Q: The target is a MerR HTH family regulatory protein from an unclassified Streptomyces.

Target sequence: MDLSDLQSRLWTAQEAAEAAGVEPNTVRNWKYRGHLPQARTESGRPMTTPAGQPLFRATDVIRAERTTRARARRTYGMPATTTV

Starting nanobody, numbered sequentially: EVQLQASGGGFVQPGGSLRLSCAASGYTFGRNVMGWFRQAPGKEREFVSAISTGLRGTTYYADSVKGRFTISRDNSKNTVYLQMNSLRAEDTATYYCAPLYLYGGDRFLASYDYWGQGTQVTVSS

The predicted pose of the binder on its target:
């Protein structure tokens, strides 16, 4: 993948799940809970595949994964205490 | 507000060449893929070519134009060009430029609902 194109890349829930290392239902939950917005055209129209599946911006998926991973991390003695 | 202006069309004989330009204002080229679509009367708009405006500048072409058309860009001028060689009657259409999103392997969706004015290319003997 050309990394310079990530800002223009759209993913289905399945593709987003593969990229984020999660199950597709997890991506759908991100959408349902408001962590992952559906991509929109510049005029605000929601974007879908021709078959009607919602599309998501790759950068938004990466942000959603980062945000939910931070919330899920619940460890005492934070992992980076010896590397500071 | 984004303004896109396609230009450079004209009348040409089969086998001839034209160079189209697409100038953008209010648009950050380094964030999107830019591309060309065309529409002949009574037909659906079809994808022609696209170029990444990022560092790698990856190019994409519809099968019908590969080897004949070359897309390029000048980020300092916010301009994308389409060099069209070996033109055929079937290339006759109004050509439009737009910013695009990519999905799947090589499929494209326009990120704008408005296409603006296109530029007419007419290939006739």
């Amino acid at each position: 993948m050309d990394l310079s194109d990530l800002q223009s890349r759209l993913w289905t829930a399945q593709e987003a799940a593969e990229a984020a290392g999660v199950e597709p239902n997890t991506v759908r939950n991100w959408k349902y809970r408001g962590h992952l917005p559906q991509a929109r055209t510049e005029s605000g129209r929601p974007m879908t595949t021709p078959a009607g599946q919602p599309l998501f911006r790759a950068t938004d998926v990466i942000r959603a994964e980062r945000t939910t991973r931070a919330r899920a991390r619940r460890t005492y003695g934070m992992p980076a205490t010896t590397t500071v | 507000e984004v303004q896109l202006q396609a230009s450079g069309g004209g009348f040409v004989q089969p086998g001839g060449s034209l160079r189209l330009s697409c100038a953008a204002s209010g648009y950050t080229f380094g964030r999107n893929v830019m591309g060309w679509f065309r529409q002949a009367p009574g037909k659906e708009r079809e994808f022609v070519s696209a170029i990444s405006t990022g560092l790698r500048g990856t190019t994409y072409y519809a099968d019908s134009v590969k080897g004949r058309f070359t897309i390029s860009r000048d980020n300092s001028k916010n301009t994308v060009y389409l060099q069209m060689n070996s033109l055929r009657a079937e290339d006759t259409a109004t050509y439009y430029c737009a910013p695009l999103y990519l999905y799947g392997g090589d499929r494209f969706l326009a990120s704008y609902d408005y296409w603006g004015q296109g530029t007419q290319v007419t290939v006739s003997s």

A: All structures and binding effects here are model predictions, and experiments might show something different.

Q: What does Asn32 to Arg do in the nanobody's CDR1?

A: Predicted affinity rises, making this design the current lead. Asn32 only grazes the target's Ser8, and Arg brushes both Gln7 and Ser8. Such light contacts leave the gain largely unexplained.

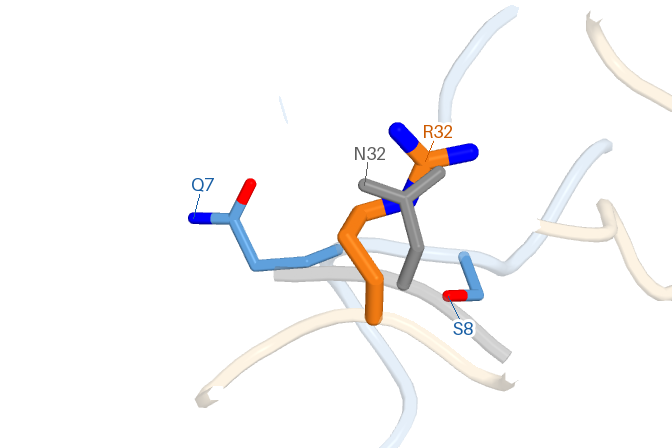
Asn32 to Arg beside the target's Gln7 and Ser8, with the old side chain gray, the new one orange and target residues blue. Dashes in these pictures mark polar contacts in a single prediction; the text goes by what most predictions agree on, which may be fewer bonds.

Q: And Tyr101 to Leu, in CDR3?

A: That is a poorer predicted binder, so Tyr stays. Both side chains rest against the target's Ser8, Leu10 and Met47, while the binder's Leu102 shifts from target Asp5 to Ser8. With the same partners at 101, the broad aromatic ring may simply cover this partly hydrophobic patch better.

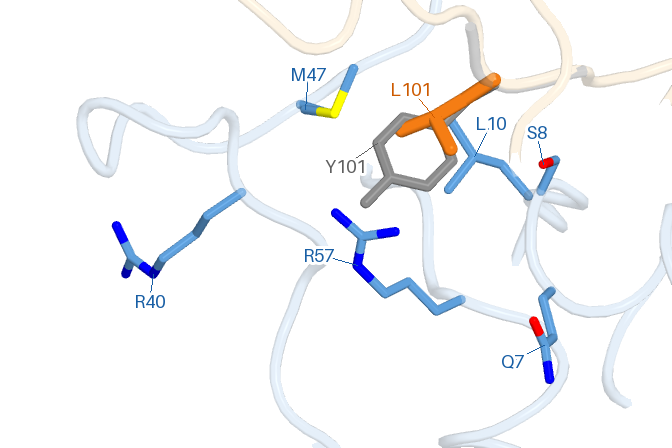
Tyr101 to Leu, with target residues including Ser8, Leu10 and Met47.

Q: What about Leu109 to Gly, also in CDR3?

A: The modelled interface deteriorates sharply, and the mutation is dropped. Leu109 lies against the target's Met47, whereas the Gly design has no reliable binding pose. Removing the side chain probably costs a hydrophobic contact and may also loosen the loop.

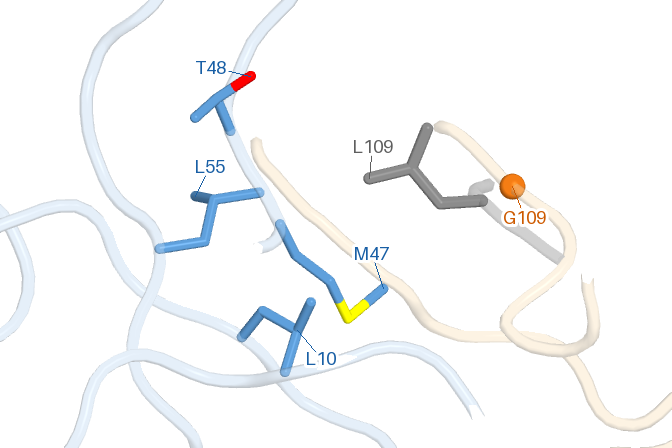
Leu109 to Gly, with the target's Leu10, Met47, Thr48 and Leu55.

Q: Suppose CDR3 takes Leu100 to Asp, Tyr101 to Lys, Gly105 to Met and Asp113 to Gln together?

A: The set is predicted to destabilize the complex severely and is discarded. In the current lead, Leu100 and Gly105 hardly meet the target, but Tyr101 covers its Leu10 and Met47, and Asp113 forms a salt bridge with its Arg45. The variant cannot be placed with confidence. Charge on a hydrophobic patch and a lost ion pair are plausible causes, though neither is isolated.

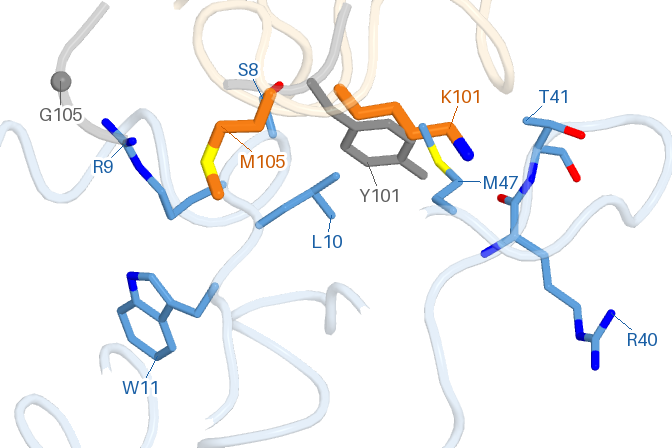
Tyr101 to Lys and Gly105 to Met, laid onto the earlier design's pose near the target's Ser8, Arg9, Leu10 and Met47.

Q: How does Tyr112 to Trp in CDR3 fare?

A: It is predicted to be neutral, and Tyr is retained. Either ring leans on the target's Glu42, so the larger one seems to add little. The binder's Leu102 also trades target Asp5 and Arg9 for Ser8.

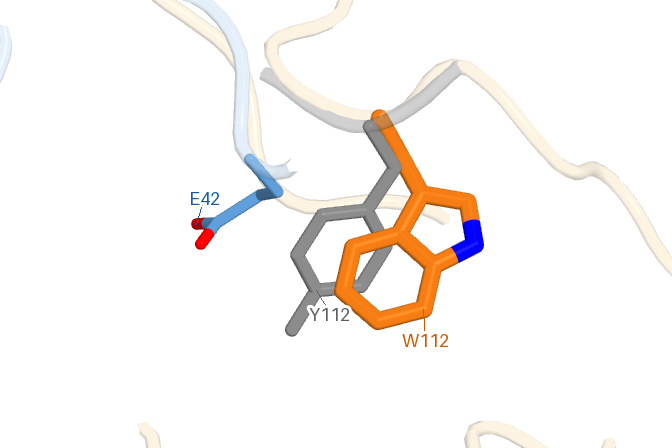
Tyr112 to Trp beside the target's Glu42.

Q: What happens with Thr53 to Tyr in CDR2, plus Leu100 to Asn, Gly104 to Asp and Tyr112 to Ile in CDR3?

A: Predicted affinity falls, so the current lead stands. Thr53's hydrogen bonds to the target's Ser4 and Asp5 disappear. Position 104 loses its backbone bond to target Arg9 and brings a negative charge near Glu15, where repulsion is likely. Asn100 and Ile112 keep their predecessors' partners. The binder gains bonds from Arg32 to target Glu42 and from Gly105 to Arg9, apparently without making up the loss, but no single mutation can be blamed.

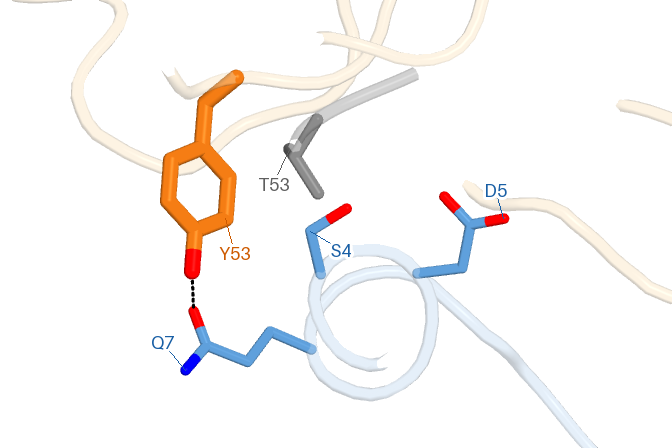
Thr53 to Tyr, with the target's Ser4, Asp5 and Gln7.

Q: And Tyr103 to Lys, in CDR3?

A: This is a far poorer predicted binder and is set aside. Tyr103 sits against the target's Thr49 and Pro50, while Lys yields no dependable pose. A flexible, charged chain is probably a poor substitute for a flat ring on that uncharged loop surface.

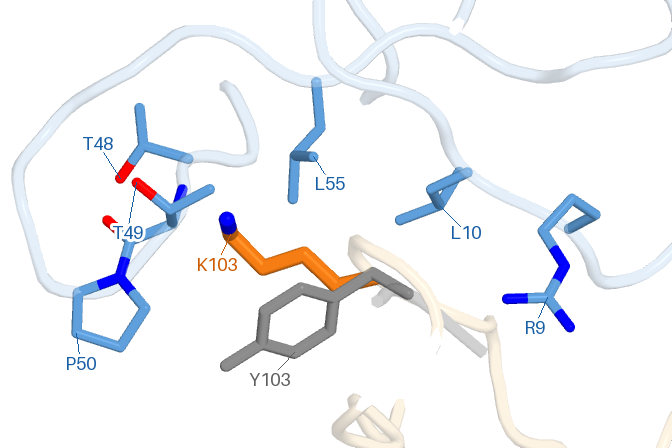
Tyr103 to Lys, laid onto the earlier design's pose near the target's Leu10, Thr49, Pro50 and Leu55.

Q: What does Arg31 to His do in CDR1?

A: Predicted affinity is essentially unchanged, and Arg stays. Both residues touch the target's Gln7, which suggests that this contact does not need arginine's length or charge.

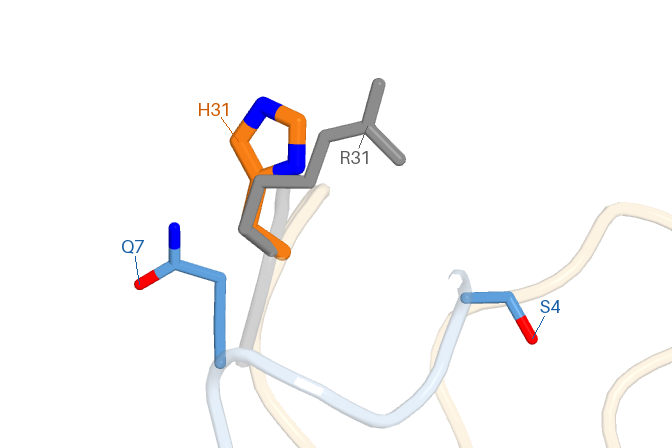
Arg31 to His near the target's Ser4 and Gln7.

Q: How about Ser111 to Arg, in CDR3?

A: The modelled interface improves, and this design becomes the current lead. Position 111 keeps its main-chain hydrogen bond with the target's Glu42, and Arg now also bonds to Ser8 and the backbone of Gln7. Its long side chain seems to bridge the target's loop and helix, which Ser is too short to do. Elsewhere, the binder's Ser52 gains a hydrogen bond to target Asp5, while Leu102 and Asp113 lose some packing.

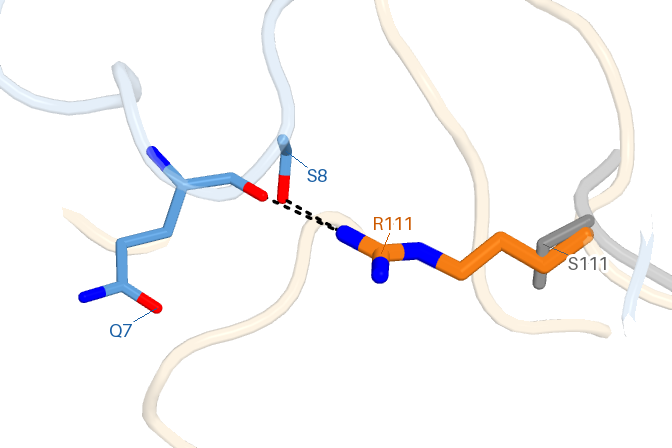
Ser111 to Arg, with the target's Gln7 and Ser8.

Q: What if the binder's Arg31 goes to Thr?

A: The mutation is predicted to be neutral and is not kept. Arg31 now only skims the target's Gln7 and Ser8, and Thr skims Ser4 and Ser8, although the binder's Ser52 loses its bond to Asp5. Taken with the His result, position 31 looks peripheral.

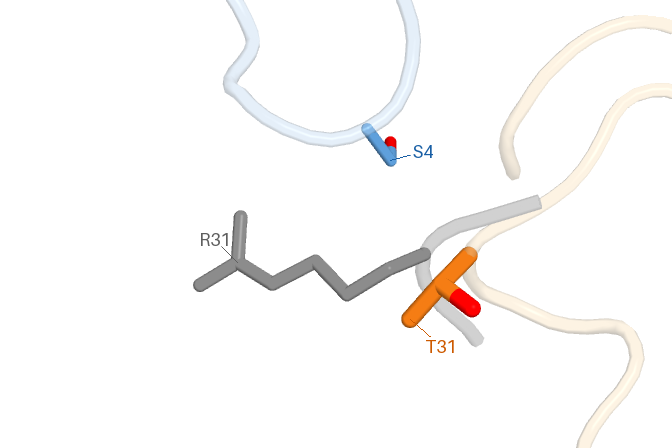
Arg31 to Thr near the target's Ser4.

Q: What comes of Thr53 to Ser in CDR2, with Leu100 to Ala, Leu102 to Val and Phe108 to Val in CDR3?

A: Together they are predicted to stabilize the complex, and all four enter the current lead. Val102 preserves Leu's main-chain bonds with the target's Ser8 and Leu10 and its packing against Arg9. Position 100 still just grazes Ser8, and 108 has no lasting target contact. Ser53 gives up Thr's hydrogen bonds to Asp5.

The binder's Asp113 and Tyr114 gain packing against target Ser43, while Tyr103 leaves Pro50 and Arg111 releases Gln7. Smaller side chains may let CDR3 settle differently, but the contacts neither explain the gain clearly nor single out a mutation.

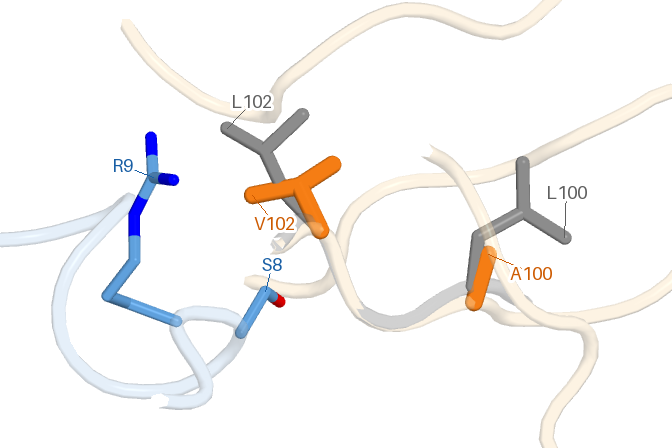
Leu102 to Val and Leu100 to Ala, with the target's Ser8 and Arg9.

Q: And Asp113 to Glu, in CDR3?

A: It is predicted to be deleterious, so Asp remains. Glu keeps the hydrogen bonds to the target's Thr41 and Ser43 and the salt bridge with Arg45, but both it and the binder's Tyr114 lose packing against Ser43. The extra methylene probably spoils a close fit, even with the charge preserved.

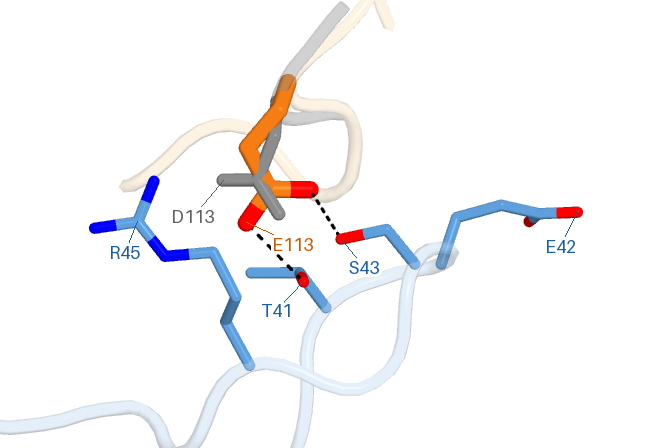
Asp113 to Glu, with the target's Thr41, Glu42, Ser43 and Arg45.

Q: What about the binder's Arg111 to Val?

A: Predicted affinity falls, and Arg is retained. Val holds the main-chain bond with the target's Glu42 but loses the hydrogen bond to Ser8. Since the short, polar Ser also does less well here, reach appears to matter along with hydrogen bonding.

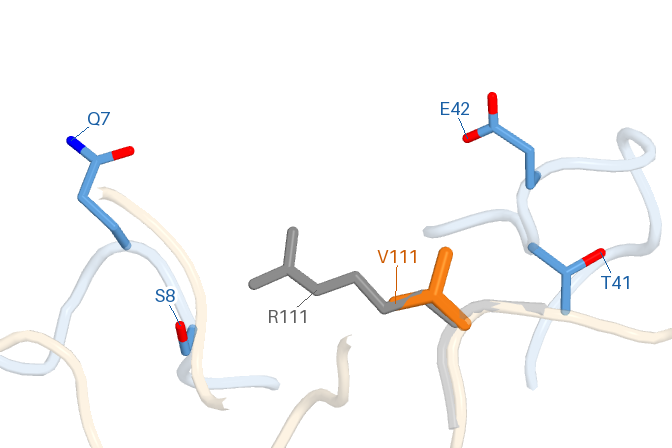
Arg111 to Val, with the target's Gln7, Ser8, Thr41 and Glu42.

Q: How does the binder fare with Arg32 to Tyr, Gly54 to Asn, Tyr101 to Ile and Tyr114 to Phe?

A: The modelled interface deteriorates greatly, and none is adopted. In the current lead, Arg32 brushes the target's Ser8, Gly54's backbone bonds to Ser4, Tyr101 covers Ser8, Leu10 and Met47, and Tyr114 meets Ser43. No trustworthy pose emerges for the variant. Losing the ring at 101 may contribute, given the Leu result, but the other mutations could matter too.

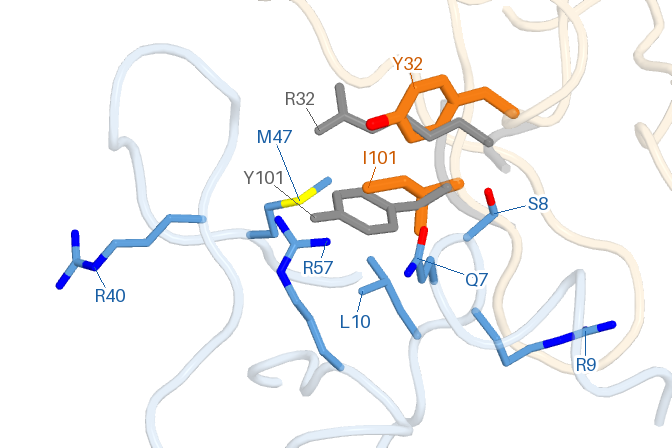
Tyr101 to Ile and Arg32 to Tyr, with target residues including Gln7, Ser8, Leu10 and Met47.

Q: What does the binder's Asp113 to Thr do?

A: It gives a much poorer predicted binder, so Asp stays. Thr still hydrogen-bonds to the target's Thr41 and Ser43, but the salt bridge with Arg45 and the packing around it vanish. Set beside the milder loss with Glu, this suggests that the site wants both a negative charge and a compact shape.

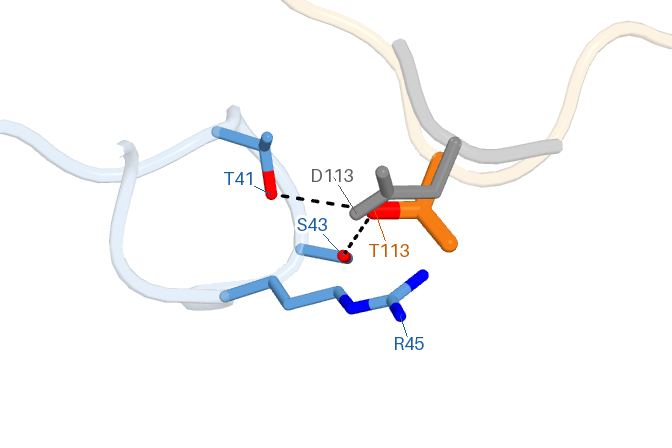
Asp113 to Thr, with the target's Thr41, Ser43 and Arg45.

Q: And Gly104 to Asn, in CDR3?

A: Predicted affinity holds about level, and Gly is kept. A backbone hydrogen bond to the target's Arg9 gives way to one with Glu15, and the binder's Val102 slips off Arg9. The exchange seems roughly even, and uncharged Asn avoids the like-charge pairing that Asp makes here.

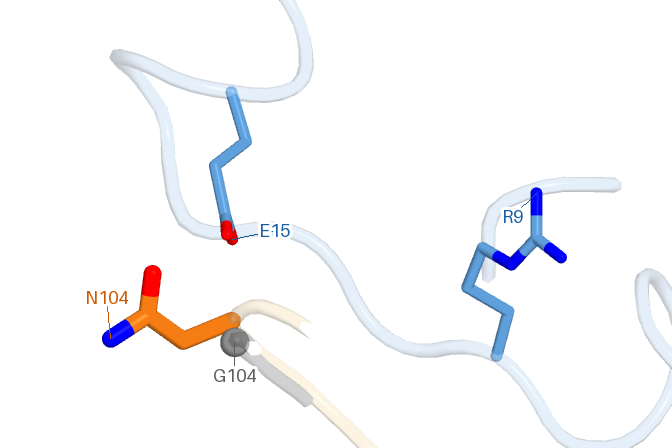
Gly104 to Asn, with the target's Arg9 and Glu15.

Q: Which design is best overall?

A: The one carrying Asn32 to Arg, Thr53 to Ser, Leu100 to Ala, Leu102 to Val, Phe108 to Val and Ser111 to Arg. It is a far better predicted binder than the start, with a confidently modelled interface.

Its sequence: EVQLQASGGGFVQPGGSLRLSCAASGYTFGRRVMGWFRQAPGKEREFVSAISSGLRGTTYYADSVKGRFTISRDNSKNTVYLQMNSLRAEDTATYYCAPAYVYGGDRVLARYDYWGQGTQVTVSS

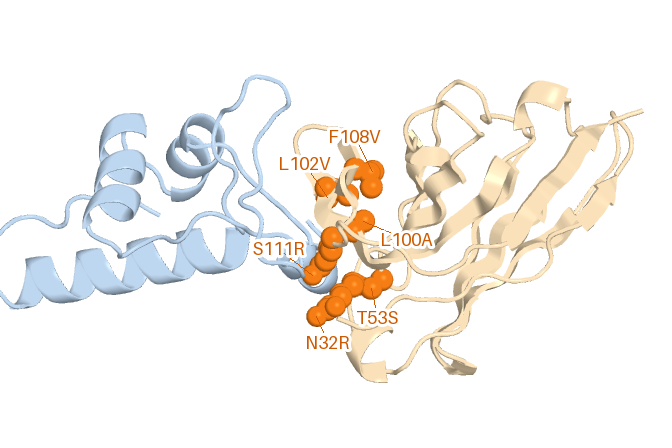
The whole final complex, with the target pale blue, the binder pale orange and side chains that differ from the start as orange spheres.

Q: What does this target want from a binder?

A: The predictions favor an interface carried mainly by CDR3. The binder's Tyr101, Tyr103 and Leu109 supply aromatic and hydrophobic cover for the target's Leu10, Met47, Thr49 and Leu55, while the backbone at 102 pairs with Ser8 and Leu10. Position 111 does best with a long hydrogen-bond donor, Arg, reaching target Ser8, and 113 with a short acid, Asp, facing Thr41, Ser43 and Arg45. Arg is also favored at 32, for unclear reasons, and the smaller residues at 53, 100, 102 and 108 are supported only as a group.

The models tolerate His or Thr at binder position 31, Asn at 104 and Trp at 112. They argue against replacing the rings at 101 and 103, stripping the side chain from 109, shortening 111, lengthening or neutralizing 113 and, more tentatively, placing an acid at 104 beside the target's Glu15.